# Mutating a nanobody against a DUF5611 family protein

The target is a DUF5611 family protein from a Thermoplasmatota archaeon: MGKQRYDVKRGHFENIEGEKLKELMDETFHEVKEEEEKLIVDKDGAISHLEVWTEGRTGLWIDLEMNKDVGDDVAMETISKWNDFLEEATGFTAKERKKRAKKNAKEEG

The starting nanobody, numbered sequentially along its chain, is: QVQLQESGGGLVQAGGSLRLSCAVSGSLFSNNPMGWYRQAPGKQREFVASILSNGKTYYRDSVKGRFTISRDNAKNTVYLQMNSLKPEDTAVYYCNARELLVGPDLSLKFYWGQGTQVTVSS

Backbone model:
Amino acid sequence: MGKQRYDVKRGHFENIEGEKLKELMDETFHEVKEEEEKLIVDKDGAISHLEVWTEGRTGLWIDLEMNKDVGDDVAMETISKWNDFLEEATGFTAKERKKRAKKNAKEEG
Amino acid sequence: QVQLQESGGGLVQAGGSLRLSCAVSGSLFSNNPMGWYRQAPGKQREFVASILSNGKTYYRDSVKGRFTISRDNAKNTVYLQMNSLKPEDTAVYYCNARELLVGPDLSLKFYWGQGTQVTVSS
Repeated sequence: MGKQRYDVKRGHFENIEGEKLKELMDETFHEVKEEEEKLIVDKDGAISHLEVWTEGRTGLWIDLEMNKDVGDDVAMETISKWNDFLEEATGFTAKERKKRAKKNAKEEG
Repeated sequence: QVQLQESGGGLVQAGGSLRLSCAVSGSLFSNNPMGWYRQAPGKQREFVASILSNGKTYYRDSVKGRFTISRDNAKNTVYLQMNSLKPEDTAVYYCNARELLVGPDLSLKFYWGQGTQVTVSS
């Protein structure tokens, strides 16, 4: 996937501020590490590498690499965990994130 | 537009063998896990076997030791060798590919063939 920025919903940053983002990731992923300002997962299900960091109070940066070579059950579980994490971290539902991604792509193009 | 096409089904006596084949479009075959599912009348479609692009395989417990999935990358073809067939193996068998879609969110897309009938008589 590479680097991708997600909008953080207005008023939601308080839920991921300070140690709260790492706590959320610890609830979601295995063996979360912190290096400088990034949170890192080296392997979890279909995730082969994940880096997460904030940009001010309005952005969440994600650098994600996926491994397709896992069983169907592992892939489904990983996707479920991932989508739940994104909703909790950004404050936007999957529908809202999809809609915002379309708007952001148009504004950049 | 047909991206997966099964063949090799038929009628066979219990204890017999069949080999199913699935021709797959090149763009769908490359870098995607392939598999077989089956559906008996009045039942939900159920997992039978899958093979990853690295060759690793997974099987439904009830077919382990009897069925073997394989792939031939030169021919873009997936096979299911079915041995020691039982009446409960009677079903329509579907070849499938599973694609991981990476966008704002992650999702899986399953591609299906039209299916091939396998009937095992006692």

None of these binders has been made or tested; structures and binding effects alike are predictions.

## Design 1: L100Y and S107G

Suppose someone swaps L100Y and S107G into the starting nanobody. Would that be an upgrade for predicted binding?

Result: No, a predicted downgrade, so the start remains the running best. In CDR3, Y100 keeps leucine's contacts with target M66, K68 and I79 and adds a hydrogen bond to the backbone of target N67. However, binder R98 loses its bond to the target's K68 backbone. Position 107 only grazes target I79 either way, though glycine may make the loop floppier.

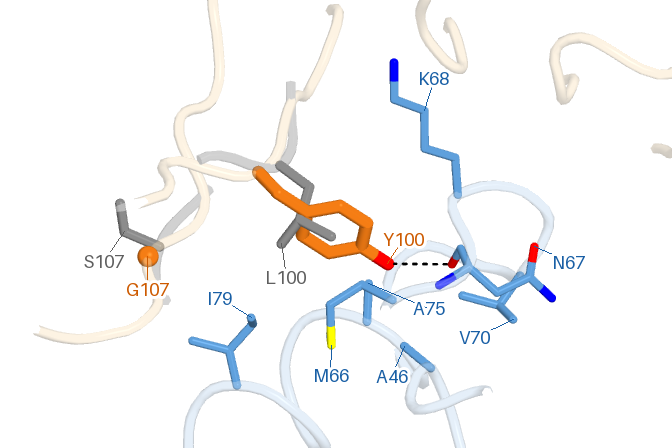
L100Y and S107G near target M66, N67, K68 and I79, with old side chains gray, new ones orange and target residues blue. Throughout, dashed lines are the polar contacts of just the one model drawn; the text follows the consensus of the predictions, so the two can differ.

## Design 2: L52T and R98L

Do L52T and R98L impair predicted binding to the target?

Result: No; predicted binding is left about intact, and the running best stands. In CDR2, T52 gives up leucine's contact with target V70 but hydrogen-bonds to target D69, as binder S53 stops doing so. In CDR3, L98 still touches target D72 but loses arginine's salt bridge to it and its bonds to the target's K68 and V70 backbone. The contacts do not explain why these losses cost so little.

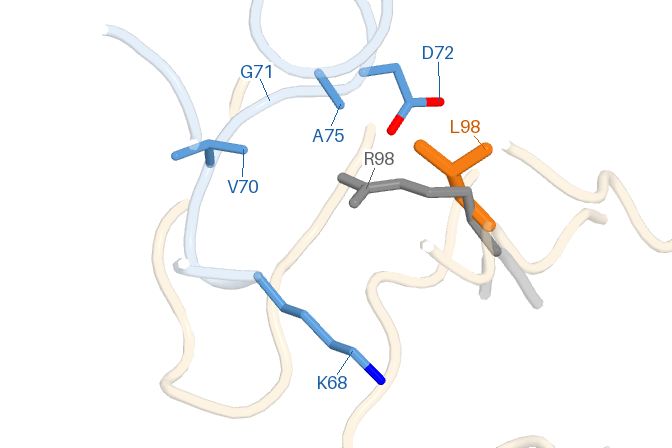
R98L beside target K68, V70 and D72.

## Design 3: S53D and G103S

Is the variant with S53D and G103S expected to bind less well than the running best?

Result: No, comparable binding is predicted, and neither mutation is kept. Binder D53 loses serine's hydrogen bonds to target D69, a fellow acid, while S103, like glycine, only brushes the target. A hydrogen bond to target Y6 passes from binder P104 to D105. The bonds from S53 appear dispensable here.

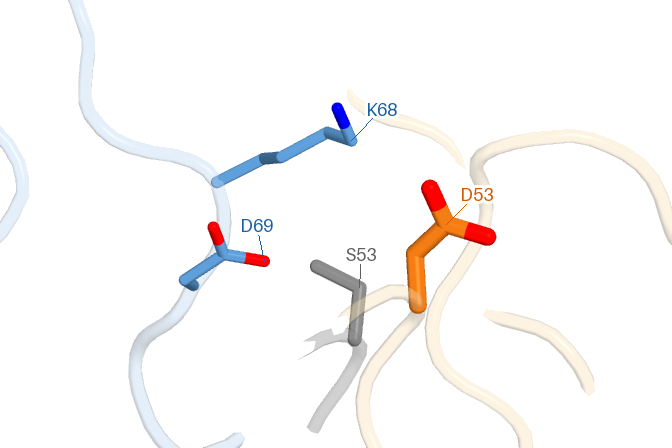
S53D beside target K68 and D69.

## Design 4: R98K and S107K

Is the interaction likely to be reinforced by R98K and S107K?

Result: No, likely badly undermined. The complex cannot be modelled reliably, so the new contacts are unknown. Lysine keeps the charge of binder R98 but has fewer hydrogen-bond donors, while K107 puts a long, charged side chain near hydrophobic target I79. Either could contribute.

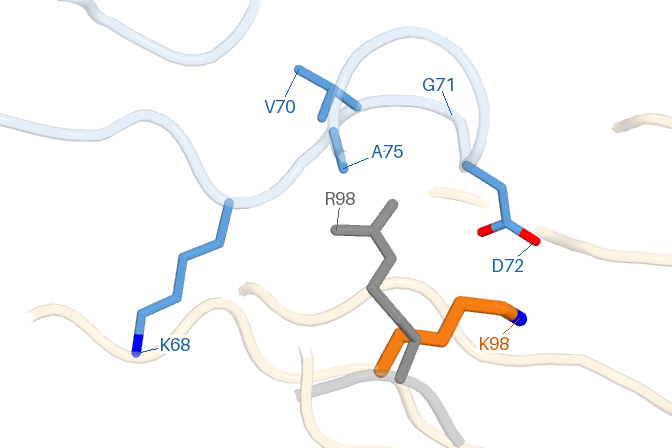
R98K with target K68, V70 and D72.

## Design 5: P33Y and N54H

What are P33Y and N54H likely to do to predicted binding?

Result: Likely diminish it. In CDR1, proline only skims target K68, whereas Y33 reaches target D72 and hydrogen-bonds to it. In CDR2, H54 turns a simple contact with target D69 into a hydrogen bond. Binder F110 loses touch with target D72, so crowding there may outweigh the added bonds.

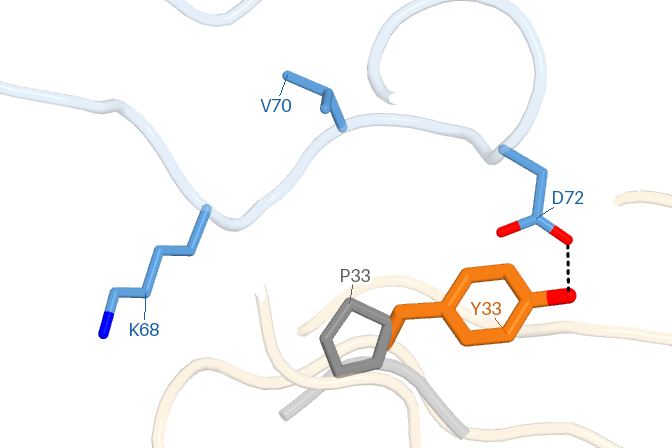
P33Y near target K68, V70 and D72.

## Design 6: P104F, D105S and S107P

Would you expect P104F, D105S and S107P to loosen this binder's hold?

Result: Yes, the predicted hold loosens greatly, and no dependable binding geometry emerges. In the running best, P104 bonds through its backbone to target Y6 and rests against target A101, while D105 pairs with target R97. Removing that acid, dropping one proline and adding another may both weaken and reshape the CDR3 tip.

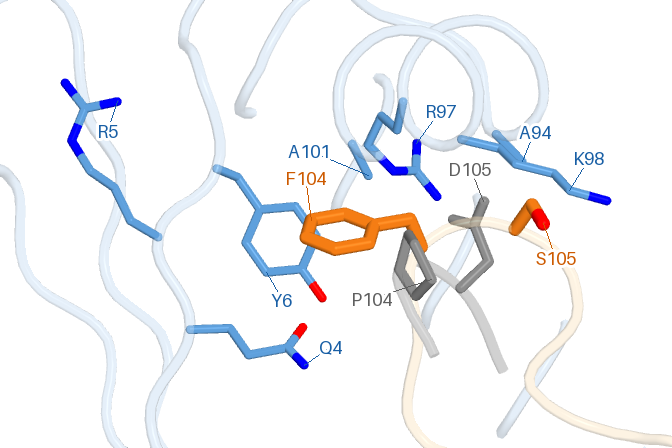
D105S and P104F with target Y6, A94, R97 and A101.

## Design 7: D105Y and S107L

Suppose someone swaps in D105Y and S107L. Would that be an upgrade?

Result: No, a predicted downgrade. Binder Y105 lies against A94 and K98 on a target helix but cannot replace aspartate's salt bridge to target R97. L107 makes hardly more contact with target I79 than serine does. This basic patch of the target probably prefers an acid.

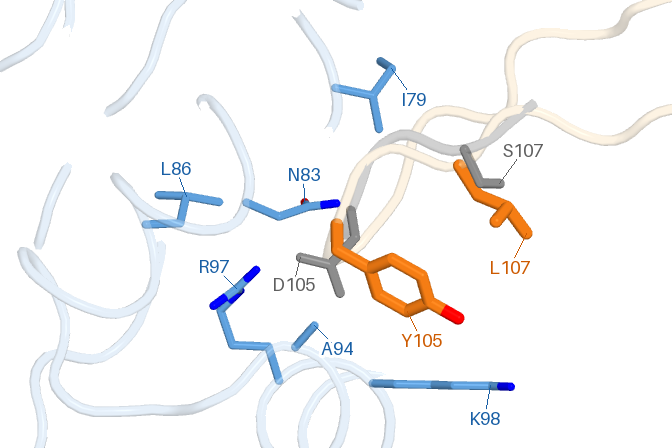
D105Y and S107L near target I79, A94, R97 and K98.

## Design 8: E99D, L100F and L106W

Do E99D, L100F and L106W impair predicted binding?

Result: No, they improve predicted binding, and all three enter the running best. Binder E99 has no lasting contact, but the shorter D99 forms a salt bridge with target K68. F100 keeps leucine's contacts and adds target A46. W106 stays on target L64 and M66, trading I79 and W82 for M1. Binder N32 and P33 also engage target K68, so a firmer grip on that lysine may contribute, though no mutation is isolated.

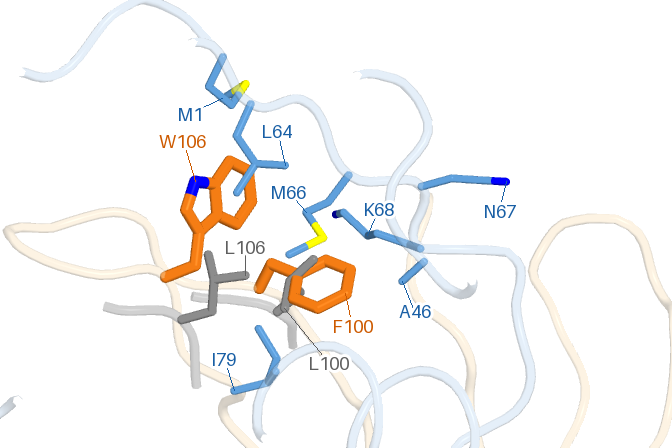
L106W and L100F among target M1, A46, L64, M66 and K68.

## Design 9: L108F and F110W

Is the variant with L108F and F110W expected to bind less well than the running best?

Result: Yes, much weaker binding is predicted. Binder L108 sits against A75, M76 and I79 on a target helix. F108 loses M76, which W110 picks up while staying on target D72. Larger rings may fit this helix face poorly, although the modest contact changes hardly explain so large a drop.

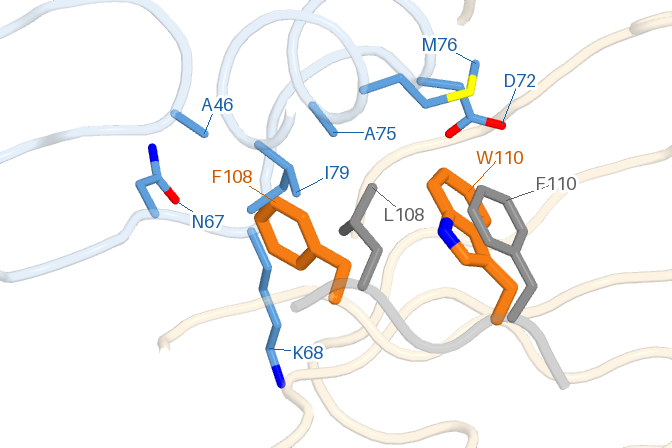
L108F and F110W beside target D72, A75, M76 and I79.

## Design 10: R98A, F100D and D105G

Is the interaction likely to be reinforced by R98A, F100D and D105G?

Result: No, likely severely undermined, with no trustworthy model of the complex. The mutations remove the side chains that form salt bridges with target D72 and R97, and put an acid where F100 covers hydrophobic target M66 and I79. Burying a charge is generally costly, but the three effects cannot be separated.

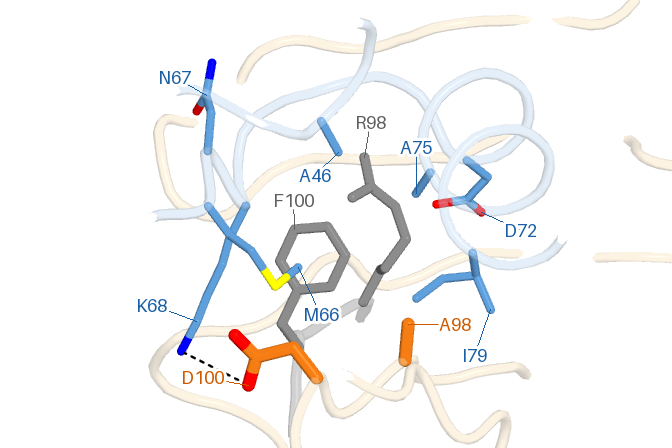
F100D and R98A with target M66, K68, D72 and I79.

## Design 11: N31F and L108F

What are N31F and L108F likely to do to predicted binding?

Result: Likely diminish it sharply; the nanobody's placement becomes uncertain. In the running best, N31 of CDR1 is only a marginal neighbour of target K68, while L108 meets the target helix directly. L108F is shared with Design 9, which makes the ring at 108 the stronger suspect.

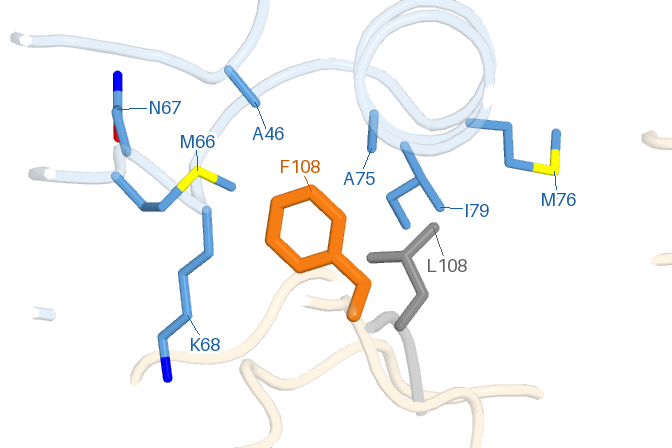
L108F with target A75, M76 and I79.

## Design 12: P33S and L108I

Would you expect P33S and L108I to loosen the hold?

Result: Yes, it is predicted to loosen. Binder I108 retains leucine's contacts with target A75, M76 and I79. S33, however, loses proline's contact with target K68, and binder N32 loses its hydrogen bond to that lysine. A more flexible CDR1 could be responsible, as could isoleucine's different branching.

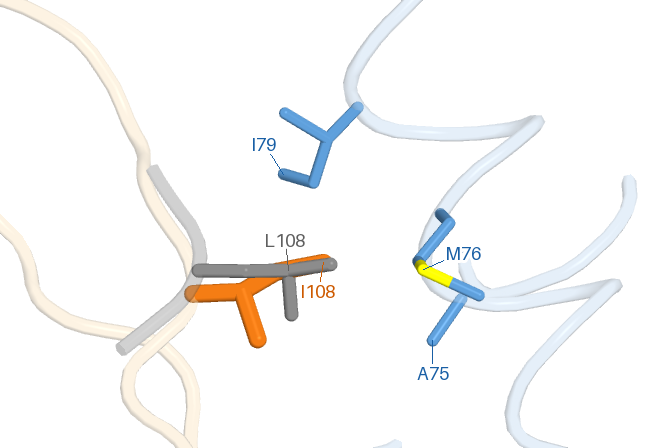
L108I against target A75, M76 and I79.

## Design 13: V102I, L108R and F110Y

Suppose someone swaps in V102I, L108R and F110Y. Would that be an upgrade?

Result: No, a predicted downgrade. Binder I102 reaches target L64, which valine does not. R108 leaves target M76 and I79 to bond with the target's V70 backbone and D72. Y110 also hydrogen-bonds to that aspartate, while binder framework residue Y37 loses its own bond to it. Extra polar partners for target D72 seem a poor exchange for hydrophobic cover on the helix.

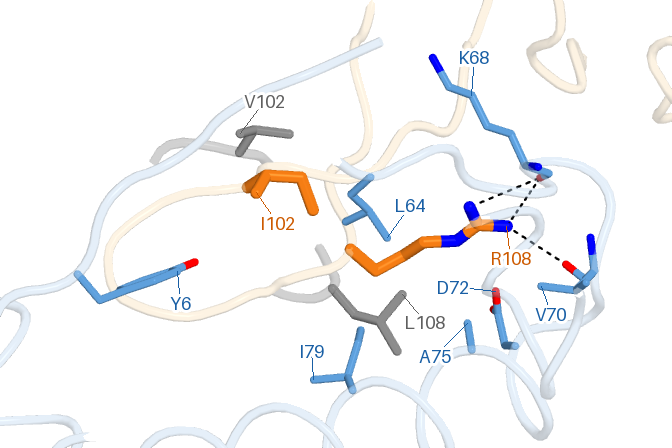
L108R and V102I near target L64, V70, D72 and A75.

## Design 14: N54G, F100L and W106L

Do N54G, F100L and W106L impair predicted binding?

Result: No; predicted binding is left about intact, and the running best stands. Binder G54 gains a backbone hydrogen bond to target D69. L100 loses target A46 and I79, while L106 leaves target M1 and returns to I79 and W82. Both starting leucines are back at no clear cost, hinting that D99 matters in Design 8's gain, although N54G could be compensating.

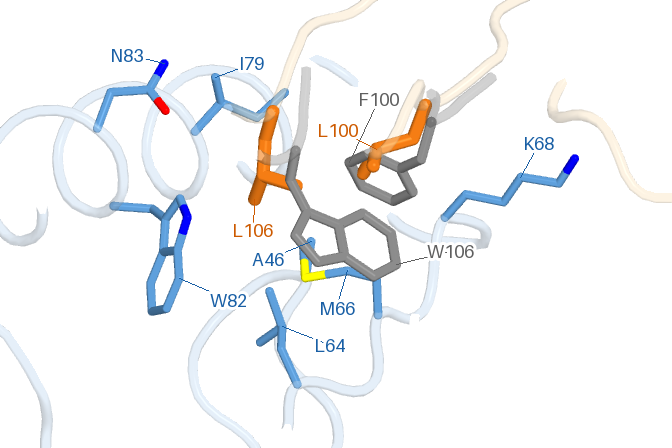
W106L and F100L among target L64, M66, K68, I79 and W82.

## Design 15: F100V, P104A and W106F

Is the variant with F100V, P104A and W106F expected to bind less well than the running best?

Result: Yes, far weaker binding is predicted. Binder V100 touches only target K68, giving up A46, M66 and I79. A104 keeps proline's contacts, and F106 keeps tryptophan's while adding target W82. Valine is probably too short to cover the hydrophobic patch, though losing proline's rigidity may also hurt.

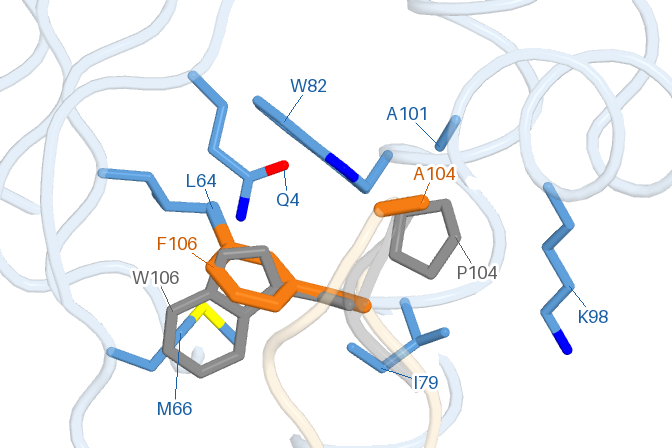
W106F and P104A near target L64, M66, W82, K98 and A101.

## Design 16: M34L and W106M

Is the interaction likely to be reinforced by M34L and W106M?

Result: Yes, likely reinforced, and both join the running best. Binder M106 trades target M1 and L64 for I79 and W82, stays on M66, and hydrogen-bonds through its backbone to target N83. Binder V102 takes over target L64, and G103 bonds to target Y6, though N32 and Y37 lose hydrogen bonds. A slimmer side chain at 106 may let CDR3 settle between the target's strand and helix. Position 34, in CDR1, makes no stable contact either way but could help indirectly.

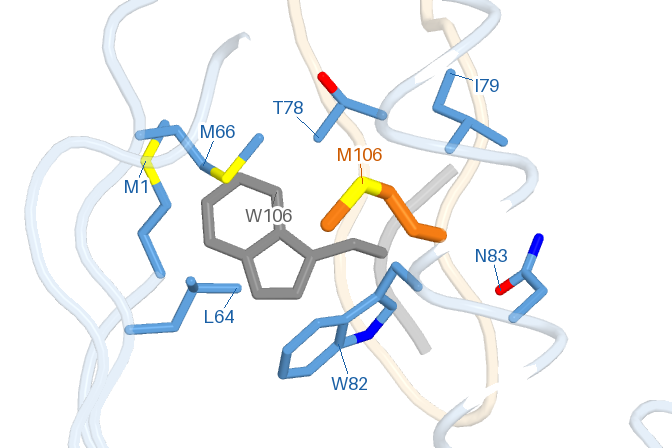
W106M among target M1, L64, M66, I79, W82 and N83.

## Design 17: P33Q, T57A and M106L

What are P33Q, T57A and M106L likely to do to predicted binding?

Result: Likely next to nothing, and none is kept. Binder L106 reproduces methionine's contacts, including the backbone bond to target N83, so either aliphatic side chain seems to suit. Q33 exchanges proline's contact with target K68 for a backbone bond to it and a hydrogen bond to target D72. Position 57, in CDR2, stays clear of the target.

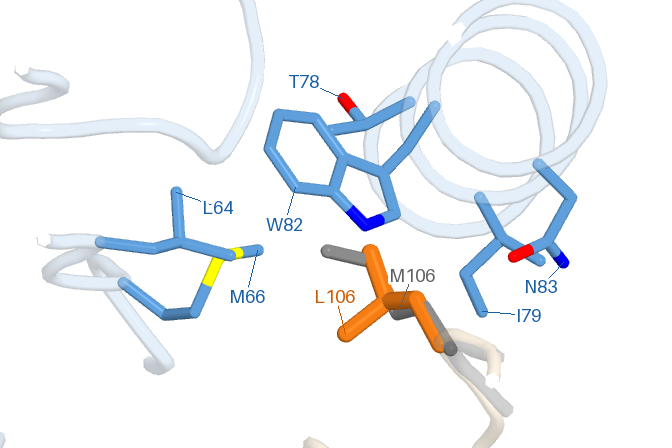
M106L among target M66, I79, W82 and N83.

## Design 18: P33D and L52I

Would you expect P33D and L52I to loosen the hold?

Result: Yes, it is predicted to loosen greatly. Binder D33 gives up proline's contact with target K68 and sits close to the like-charged target D69. I52 loses target V70, and binder D99 loses its salt bridge to target K68. Repulsion between the acids plausibly disturbs the grip on this target loop.

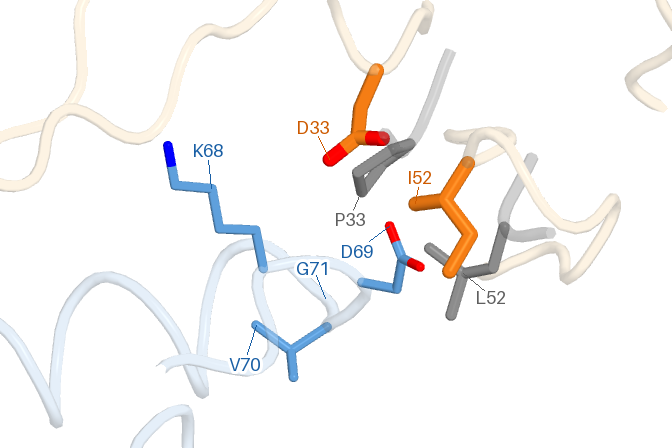
L52I and P33D beside target K68, D69 and V70.

## Design 19: R98K, F100I and G103S

Suppose someone swaps in R98K, F100I and G103S. Would that be an upgrade?

Result: No, a predicted downgrade. Binder K98 keeps the salt bridge to target D72 but loses arginine's bonds to the target's K68 and V70 backbone. I100 bonds to target K68 but no longer reaches A46. S103 bonds to target Q4 instead of Y6, and binder D105 loses a salt bridge to target K98. The cost may be spread over several of these changes.

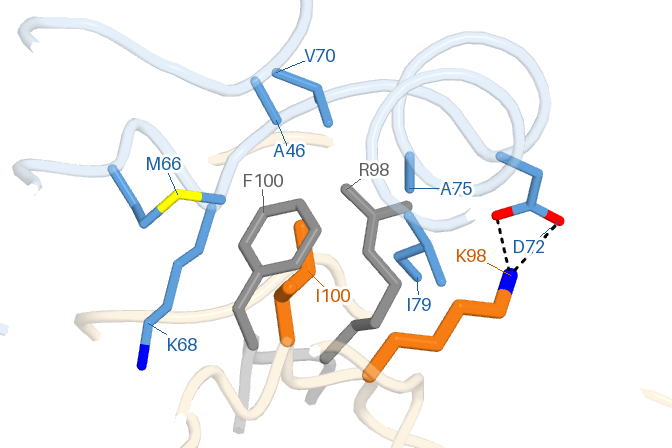
F100I and R98K near target A46, M66, K68, V70 and D72.

## The best design overall

Design 16 carries M34L, E99D, L100F and L106M. It is predicted to bind far better than the start, with moderate confidence in the modelled interface.

Its sequence is: QVQLQESGGGLVQAGGSLRLSCAVSGSLFSNNPLGWYRQAPGKQREFVASILSNGKTYYRDSVKGRFTISRDNAKNTVYLQMNSLKPEDTAVYYCNARDFLVGPDMSLKFYWGQGTQVTVSS

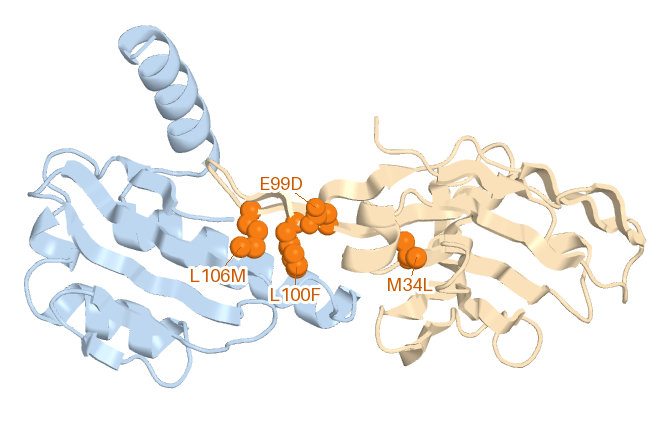
The final complex, with the target pale blue, the binder pale orange and side chains that differ from the start as orange spheres.

## What this target wants from a binder

CDR3 carries most of the modelled interface. Since the mutations come in groups, preferences at single positions are inferences.

The predictions favor hydrophobic side chains over target M66, A75, M76, I79 and W82: phenylalanine or leucine at binder position 100, methionine or leucine at 106, and leucine at 108. Every design that replaces L108 fares worse, most of all with phenylalanine.

Around that patch, they favor complementary charges: binder D99 for target K68, and binder D105 for target R97 or K98. Binder R98 pairs with target D72 and holds the adjacent loop's backbone, although leucine is tolerated there alongside L52T. Binder P33, L52, S53 and Y58 line the target loop from K68 to G71, with some room for substitution.

The predictions argue against an acid at binder position 33, a short or charged residue at 100, and lysine or alanine at 98. They also favor keeping P104, S107 and F110, since every design altering them loses ground. Extra hydrogen bonds, especially to target D72, are no guarantee of better predicted binding.